# Nanobody mutations at a helix-and-strand site on a putative quinol monooxygenase

A surface that mixes hydrophobic side chains, charged groups and exposed backbone poses a chemical problem: a binder must cover the nonpolar parts while replacing the hydrogen bonds that buried polar groups would otherwise make with water. The target here, a putative quinol monooxygenase from Prevotella, presented such a surface across its helices, a loop and a strand.

Target sequence: MIRLNVFFEVKDAAQTAEIKGLCQELVEKSLKDNGNVAYDYFVSGTREGVMMICETWQNEEVLKAHMAAEHFTTLVPKIEALTKNGLKLEQFAF

The starting binder was a nanobody of 119 residues: EVQLVESGGGLVQPGGSLRLSCAASGFHLFLYYLSWVRQAPGKGLEWIGRIGLAGNTNYNPSLQSLVTISRDNSKNTLYLQMNSLRAEDTATYYCARNDRFNYDAMDYWGQGTTVTVSS

In silico complex, binder last:
């Protein structure tokens, strides 16, 4: 299995509702992708504007397919544009 | 080990086009932000642009009409398409992997490929 932790910071606090809406749509659609085990987003309880998307995939093949899916290629650039420094990925195989 | 190897440089006439390649090994290219950077002789580094995780691109505004960054995940290769080349585009061109924790920083660089624009 593959675990991804995707960290990011909201660029402008006024855009927090917008970035959460985009994350919610991404989660809803990604949960339906083949080989998805878990997918959700989280807001840091201690660092203002810090968020993460946490995801678990069966293998690399289904993860590659997810990253090519229309909802990924449409929503992820919009989310990234609302961040200070883009998306920071941590990948673990288990 | 992480490696980036640029190719496709050479001599080209003004007004011409050129496509540079950057072959990545030791990591999956699609999991990282990747940048192209150039250095003209006797000048500092000039950032060209970056490709993101979804294939989305961001360019130096002064260059964005002249360049296109793309990638082929199946070949683990990054590309830089350059059009309407001028003498001032003569430079060494580098591909670089952006740091996971500071995307303004690069943690691995290629050796560079030299492009000369001359009649």
């Amino acid at each position: 299995m593959i675990r991804l932790n995707v960290f990011f910071e909201v660029k402008d606090a006024a855009q927090t509702a917008e970035i959460k809406g985009l994350c919610q749509e991404l989660v809803e659609k990604s949960l339906k992708d083949n080989g998805n085990v878990a997918y959700d987003y989280f807001v840091s309880g201690t660092r203002e504007g810090v968020m993460m998307i946490c995801e678990t995939w069966q293998n690399e093949e289904v993860l590659k397919a997810h990253m090519a899916a229309e909802h990924f290629t449409t929503l992820v650039p919009k989310i990234e544009a609302l961040t200070k420094n883009g998306l920071k990925l941590e990948q673990f195989a288990f | 080990e992480v490696q980036l190897v640029e190719s496709g440089g050479g001599l080209v006439q003004p007004g011409g086009s050129l496509r540079l390649s950057c072959a990545a090994s030791g990591f999956h290219l699609f999991l990282y932000y990747l940048s192209w950077v150039r250095q003209a002789p006797g000048k500092g580094l000039e950032w060209i642009g970056r490709i993101g995780l979804a294939g989305n691109t961001n360019y130096n505004p002064s260059l964005q009409s002249l360049v296109t960054i793309s990638r082929d995940n199946s070949k683990n290769t990054l590309y830089l398409q350059m059009n309407s080349l001028r003498a001032e585009d003569t430079a060494t061109y580098y591909c670089a992997r952006n740091d996971r924790f500071n995307y303004d920083a690069m943690d691995y660089w290629g050796q560079g490929t030299t492009v000369t624009v001359s009649s």

Numbering ran sequentially along each chain and followed no antibody scheme. At the start, the binder's CDR1 and CDR2 loops met the target's helical region between Glu60 and Glu80 and reached toward the adjoining loop and strand, where CDR3 lay against target Asn85 and Leu89. Every mutation was made in the binder. All structures and binding effects came from computation, and none was measured.

## Trial 1: Phe101Leu

By the model's reckoning, the Phe101Leu variant was a much stronger binder than the starting design, and it became the running best. In CDR3, phenylalanine had only grazed target Lys88 and Glu90, and leucine did little more. Its neighbour Arg100, however, gained a backbone-to-backbone hydrogen bond with target Leu89 and a hydrogen bond to target Gln91. The smaller residue may have let CDR3 settle against the strand, although binder Leu53 lost some packing.

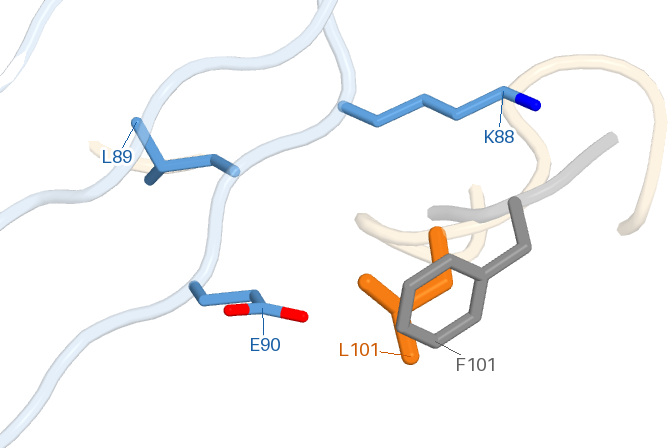
Phe101Leu, with the old side chain in gray, the new one in orange, and target Lys88, Leu89 and Glu90 in blue. Only one of the repeated predictions is pictured each time, with dashes for its possible hydrogen bonds; some don't hold up in repeat predictions, and the text doesn't count them.

## Trial 2: Gly52Ala

Gly52Ala appeared highly detrimental to predicted binding and was not kept. This CDR2 glycine had made no lasting target contact, and alanine merely brushed target Glu80. The contacts did not explain so large a loss, though the loop may have needed glycine's small size or backbone freedom.

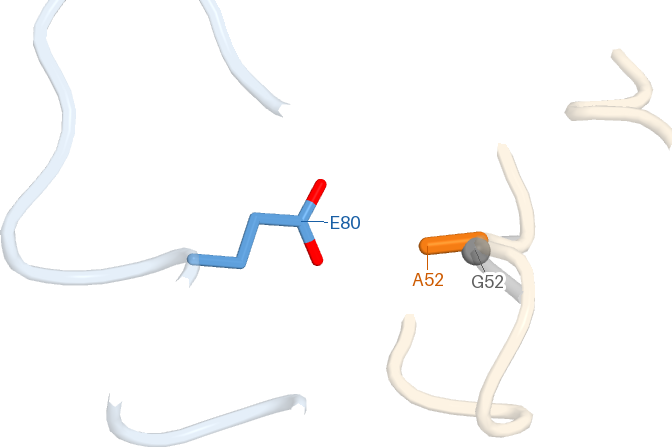
Gly52Ala beside target Glu80.

## Trial 3: Tyr33Trp and Arg100Trp

With Tyr33Trp and Arg100Trp together, modelled binding suffered badly, and the running best stood. Tyr33 in CDR1 had hydrogen-bonded to target Glu80 and the backbone of target Leu87, while Arg100 had held the strand. The variant could not be placed reliably on the target. Two bulky indoles may have been hard to accommodate, but neither could be blamed alone.

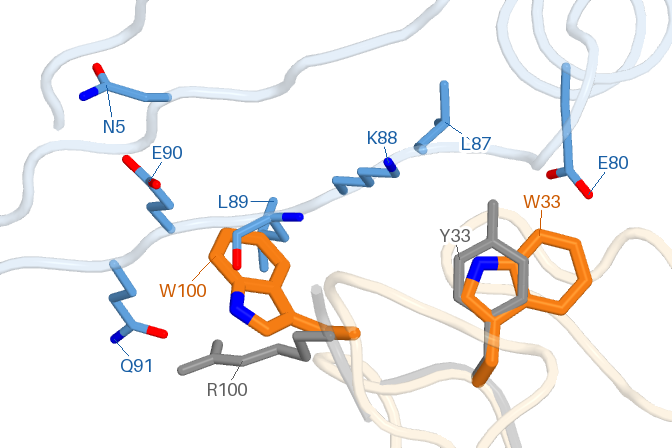
Tyr33Trp and Arg100Trp laid onto the earlier design's pose, near target Glu80, Leu87, Leu89 and Gln91.

## Trial 4: Arg100Asn and Leu101Gln

Arg100Asn with Leu101Gln was expected to leave binding about as it was, and the pair was not adopted. Asn100 retained the backbone pairing and packing with target Leu89 but lost the bond to target Gln91. Gln101 added a hydrogen bond to the Leu89 backbone, and binder Leu31 and Leu53 gained packing. These gains and losses may have cancelled.

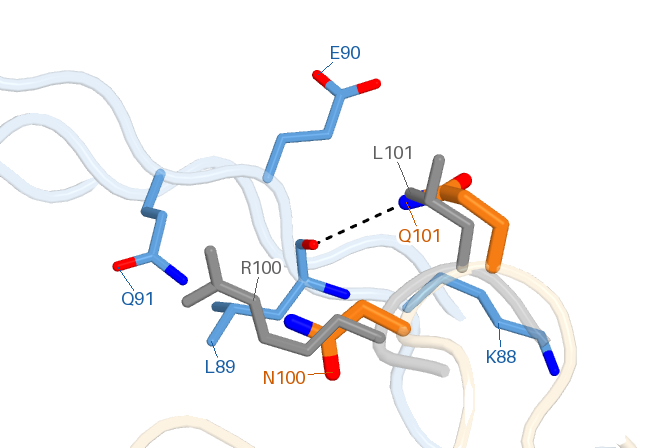
Arg100Asn and Leu101Gln along target Lys88, Leu89, Glu90 and Gln91.

## Trial 5: Arg100Pro

The model rated the Arg100Pro variant about as good a binder as the running best, which stayed in place. Proline gave up arginine's packing on target Leu89 and its bond to target Gln91, yet preserved the backbone pairing with Leu89. Because proline has no amide hydrogen, position 100 presumably supplied the carbonyl to that bond.

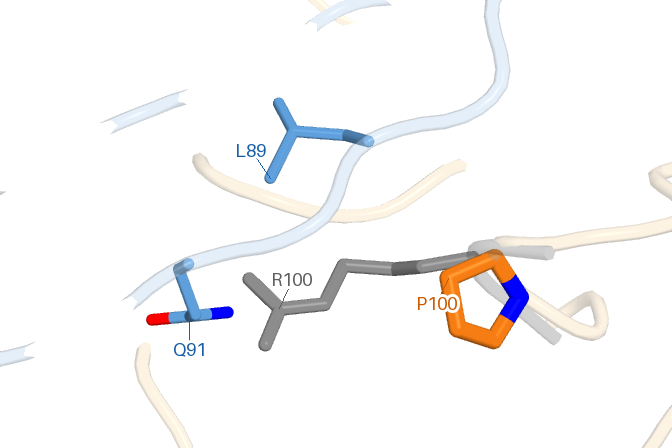
Arg100Pro beside target Leu89 and Gln91.

## Trial 6: Ala54Leu

In the prediction, Ala54Leu appeared very harmful to binding, so alanine remained. Its methyl group in CDR2 had nestled against target Phe72, Val76 and Pro77, whereas the leucine variant had no dependable bound arrangement. This hydrophobic patch probably offered too little room for a longer side chain, however suitable its chemistry.

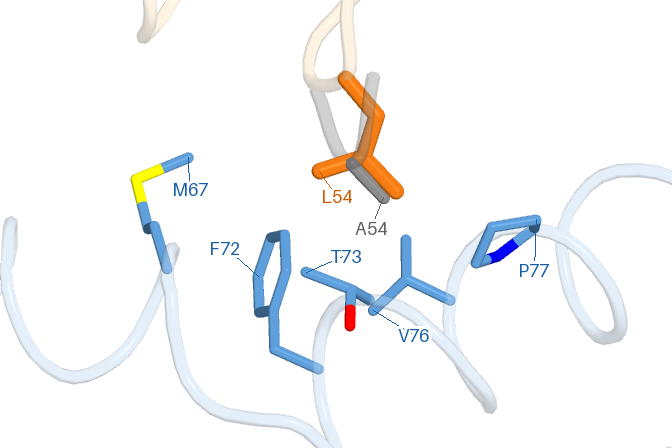
Ala54Leu with target Met67, Phe72, Thr73, Val76 and Pro77.

## Trial 7: His28Pro and Tyr103His

As for His28Pro with Tyr103His, predicted binding improved, and both were carried forward. In CDR1, Pro28 lost histidine's hydrogen bond to target Glu60 and made only glancing contact. In CDR3, Tyr103 had rested on target Asn85 and Gly86, whereas His103 hydrogen-bonded to the backbone of Asn85 and Leu87 and packed against Gly86 and Leu87. A compact ring with two nitrogens plausibly suited this exposed backbone, but binder Phe30 and Leu31 also gained contacts, and the credit could not be divided.

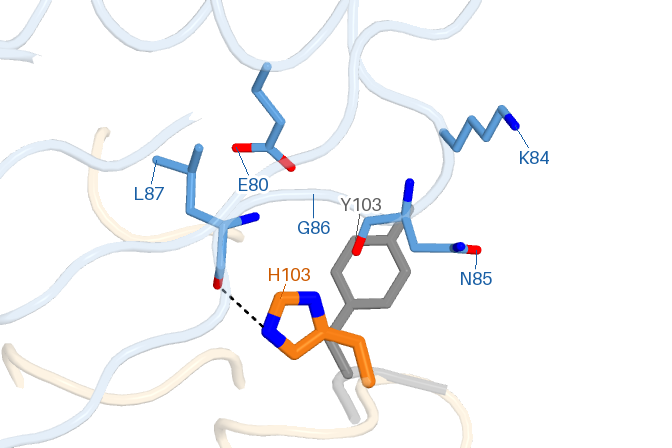
Tyr103His beside target Asn85, Gly86 and Leu87.

## Trial 8: Tyr33Thr and His103Glu

Tyr33Thr with His103Glu was expected to weaken binding greatly, and neither was kept. The short threonine lost tyrosine's bonds to target Glu80 and Leu87. Glu103 gave up histidine's bonds to the target loop and placed a negative charge near Glu80. Lost hydrogen bonds and charge repulsion could both have contributed.

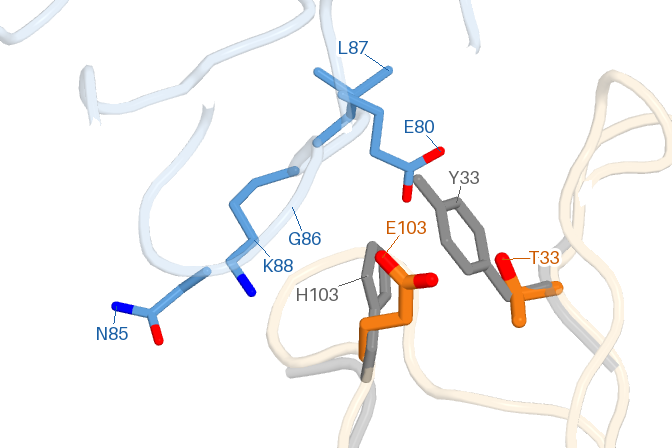
Tyr33Thr and His103Glu near target Glu80, Asn85, Gly86 and Leu87.

## Trial 9: Leu34Met

As modelled, the Leu34Met variant was a stronger binder than the running best and replaced it. Neither side chain at this CDR1 position made steady contact with the target. Elsewhere, binder Pro28 gained packing on target Glu60, binder Leu31 exchanged target Gln91 for Leu63, and binder Asn73 gained a backbone hydrogen bond with target Lys64. The benefit was probably indirect, perhaps through repacking beneath the loop.

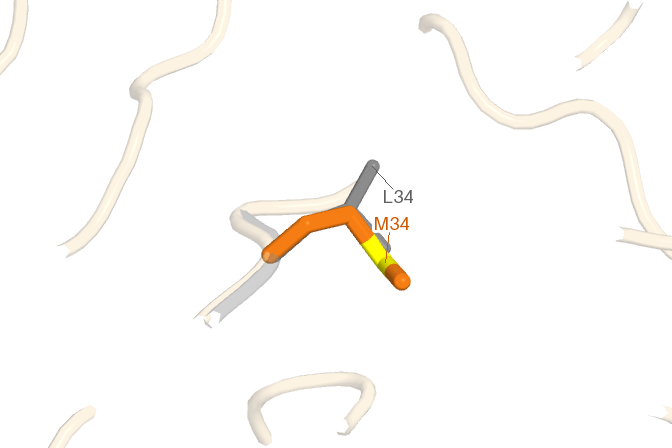
Leu34Met, with no target residue near enough to be drawn.

## Trial 10: Asn56Pro and Leu101Tyr

Asn56Pro with Leu101Tyr appeared strongly detrimental to computed binding, and the pair was dropped. In CDR2, Pro56 lay against target Pro77 and Glu80 but could not donate asparagine's hydrogen bond to Glu80. Tyr101 gained a bond to target Glu90, which leucine had only skimmed, while CDR1 lost packing on target Glu60, Leu63 and Met67. Losses on the helices may have outweighed gains on the strand, with either mutation potentially responsible.

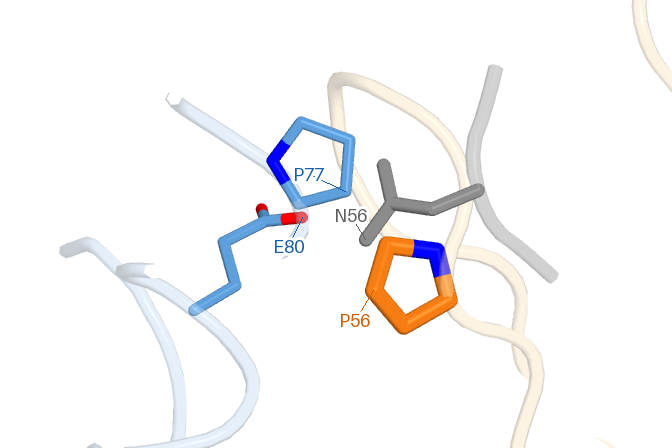
Asn56Pro beside target Pro77 and Glu80.

## Trial 11: Phe30His and Ala54Ile

In the case of Phe30His with Ala54Ile, predicted binding suffered severely, leaving the running best unchanged. Phe30 in CDR1 had spanned target Glu60, Leu63, Lys64 and Met67, and Ala54 had fitted against target Phe72, Val76 and Pro77. No trustworthy complex emerged for the variant. Crowding at position 54 would have been consistent with Ala54Leu, but the more polar ring at position 30 might also have mattered.

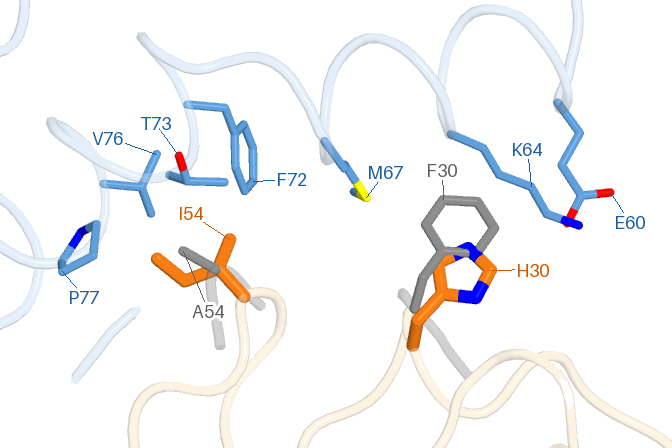
Phe30His and Ala54Ile with target Glu60, Lys64, Met67, Phe72, Val76 and Pro77.

## Trial 12: Tyr33Lys

Tyr33Lys was expected to weaken binding sharply and was not retained. Lysine formed a salt bridge with target Glu80, but tyrosine's bond to the target Leu87 backbone disappeared, as did the bond from binder Asn56 to Glu80. A complementary charge apparently could not replace a rigid ring whose hydroxyl linked two parts of the target.

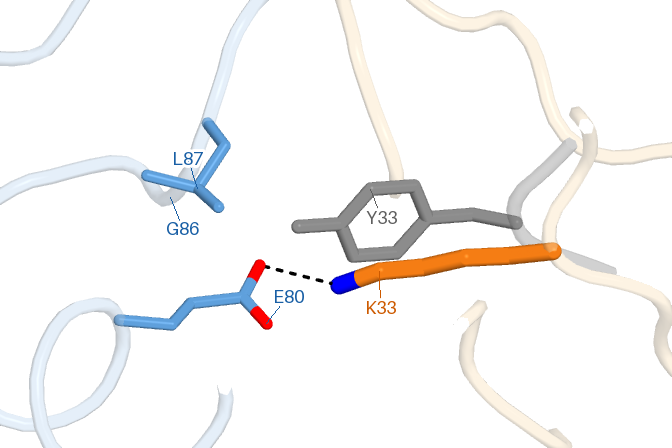
Tyr33Lys near target Glu80, Gly86 and Leu87.

## Trial 13: Phe30Ile

By the model's estimate, the Phe30Ile variant was a far weaker binder than the running best, so phenylalanine stayed. Isoleucine kept contact with target Met67 but no longer covered Glu60, Leu63 or Lys64. Binder Leu53 also lost its packing on target Met67 and Phe72. Hydrophobicity alone seemed insufficient here without the reach and flat face of the ring.

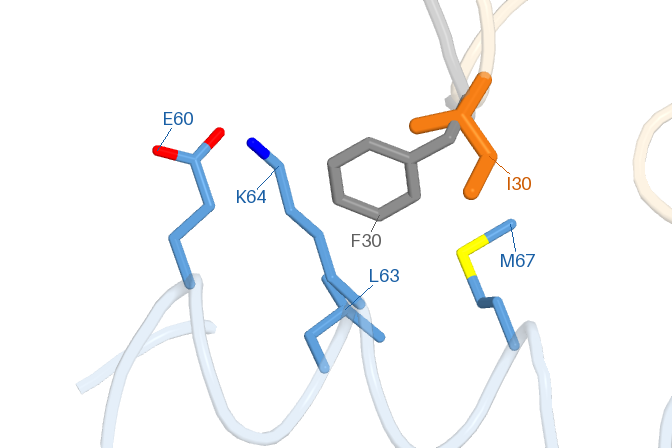
Phe30Ile with target Glu60, Leu63, Lys64 and Met67.

## Trial 14: Arg100Gln

Arg100Gln appeared detrimental to modelled binding and was set aside. Glutamine preserved the backbone pairing and packing with target Leu89 but lost the bond to target Gln91, and binder Asn73 lost its bond with target Lys64. The earlier asparagine and proline variants had lacked the Gln91 bond without an evident penalty, so that loss alone was an incomplete explanation. The mutations accumulated since then may have mattered.

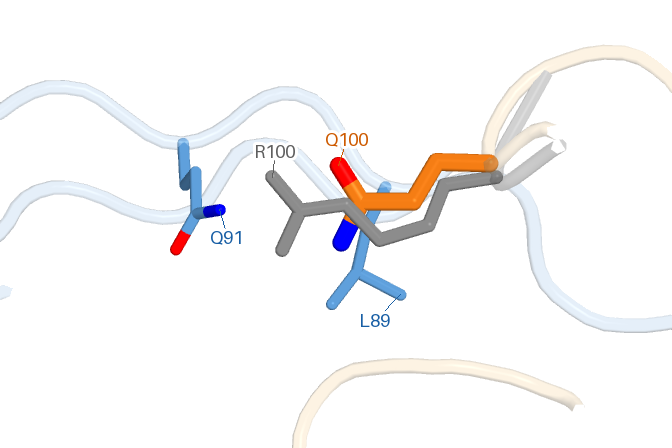
Arg100Gln beside target Leu89 and Gln91.

## Trial 15: Pro28Ile

With Pro28Ile, computed binding suffered, and proline was retained. Both residues rested on target Glu60, but binder Phe30 lost contact with target Glu60 and Leu63, and binder Leu53 traded target Met67 for Leu87. Proline's restricted backbone may have helped to hold CDR1 in a shape that presented Phe30 to the helix.

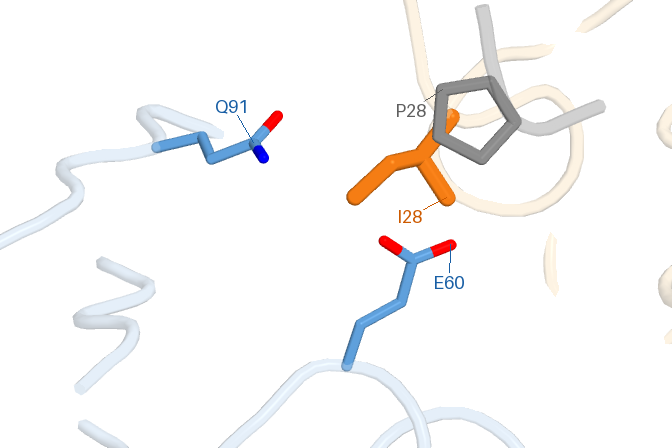
Pro28Ile near target Glu60 and Gln91.

## Trial 16: Asn56Trp

Asn56Trp was expected to improve binding, and the variant became the running best. Asparagine had touched target Pro77 and hydrogen-bonded to Glu80. Tryptophan gave up that bond but spread over target Pro77, Glu80, Ala81 and Gly86. Binder Arg50 gained a hydrogen bond to target Asn85, and binder Leu53 a backbone bond to Glu80, although some packing was lost elsewhere. The broad indole probably covered enough new surface to repay the losses.

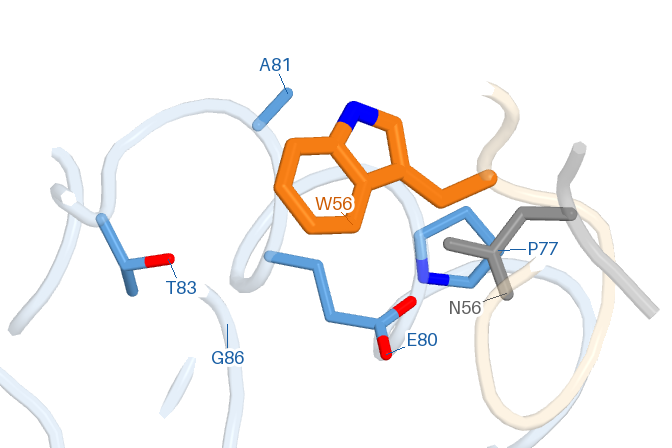
Asn56Trp with target Pro77, Glu80, Ala81, Thr83 and Gly86.

## Trial 17: Tyr33Leu

The model judged the Tyr33Leu variant a much weaker binder than the running best, and it was discarded. Tyrosine had bonded to target Glu80 and the Leu87 backbone while lying against Gly86. The variant's position on the target was uncertain, but leucine's lack of a hydroxyl for those bonds offered a likely reason for the loss.

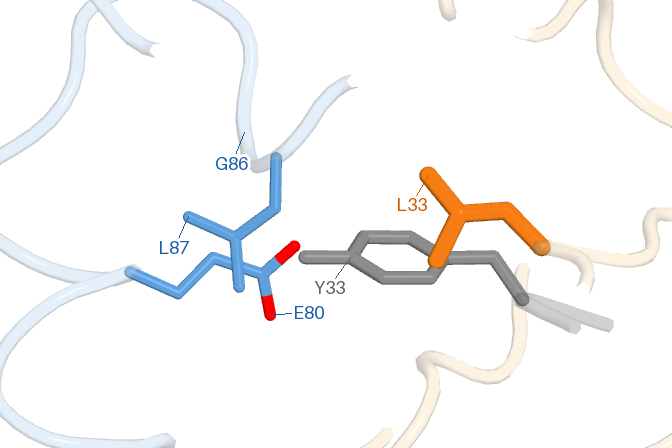
Tyr33Leu near target Glu80, Gly86 and Leu87.

## The final design and what the target favored

The overall best design came from trial 16 and carried His28Pro, Leu34Met, Asn56Trp, Phe101Leu and Tyr103His. It was predicted to bind far better than the start, with a confidently modelled interface.

Final sequence: EVQLVESGGGLVQPGGSLRLSCAASGFPLFLYYMSWVRQAPGKGLEWIGRIGLAGWTNYNPSLQSLVTISRDNSKNTLYLQMNSLRAEDTATYYCARNDRLNHDAMDYWGQGTTVTVSS

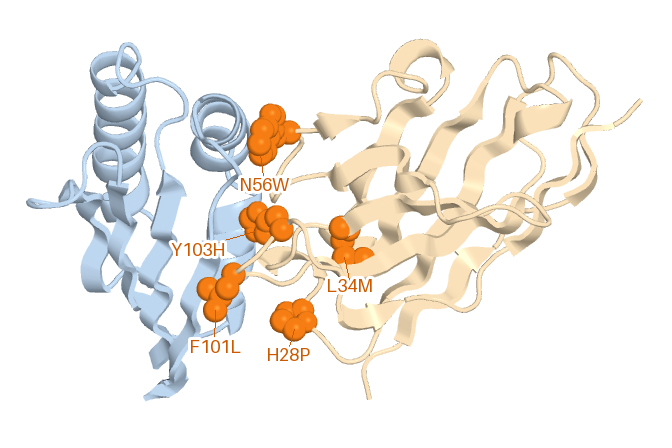
The whole final complex, with the target in pale blue, the binder in pale orange, and side chains differing from the start as orange spheres.

Against the target's helices, the predictions favored nonpolar binder side chains matched to the available space: phenylalanine at 30 over target Leu63 and Met67, a small alanine at 54 against target Phe72, and a broad tryptophan at 56 over target Pro77 and Ala81. Binder Leu31 and Leu53 added packing but were never varied. Proline at 28, methionine at 34 and glycine at 52 were preferred, perhaps for shaping the loops.

Toward the target's loop and strand, the predictions favored hydrogen bonds to backbone. Binder Tyr33 bridged target Glu80 and Leu87, and every variant lacking it fared far worse. Binder His103 bonded to the loop, though it was never tested alone. Position 100 paired with target Leu89 through its main chain, with no tested side chain surpassing arginine, and leucine was preferred to phenylalanine at 101. The predictions argued against enlarging binder positions 52 and 54, replacing Phe30 or Tyr33, and, more tentatively, placing an acidic side chain near target Glu80.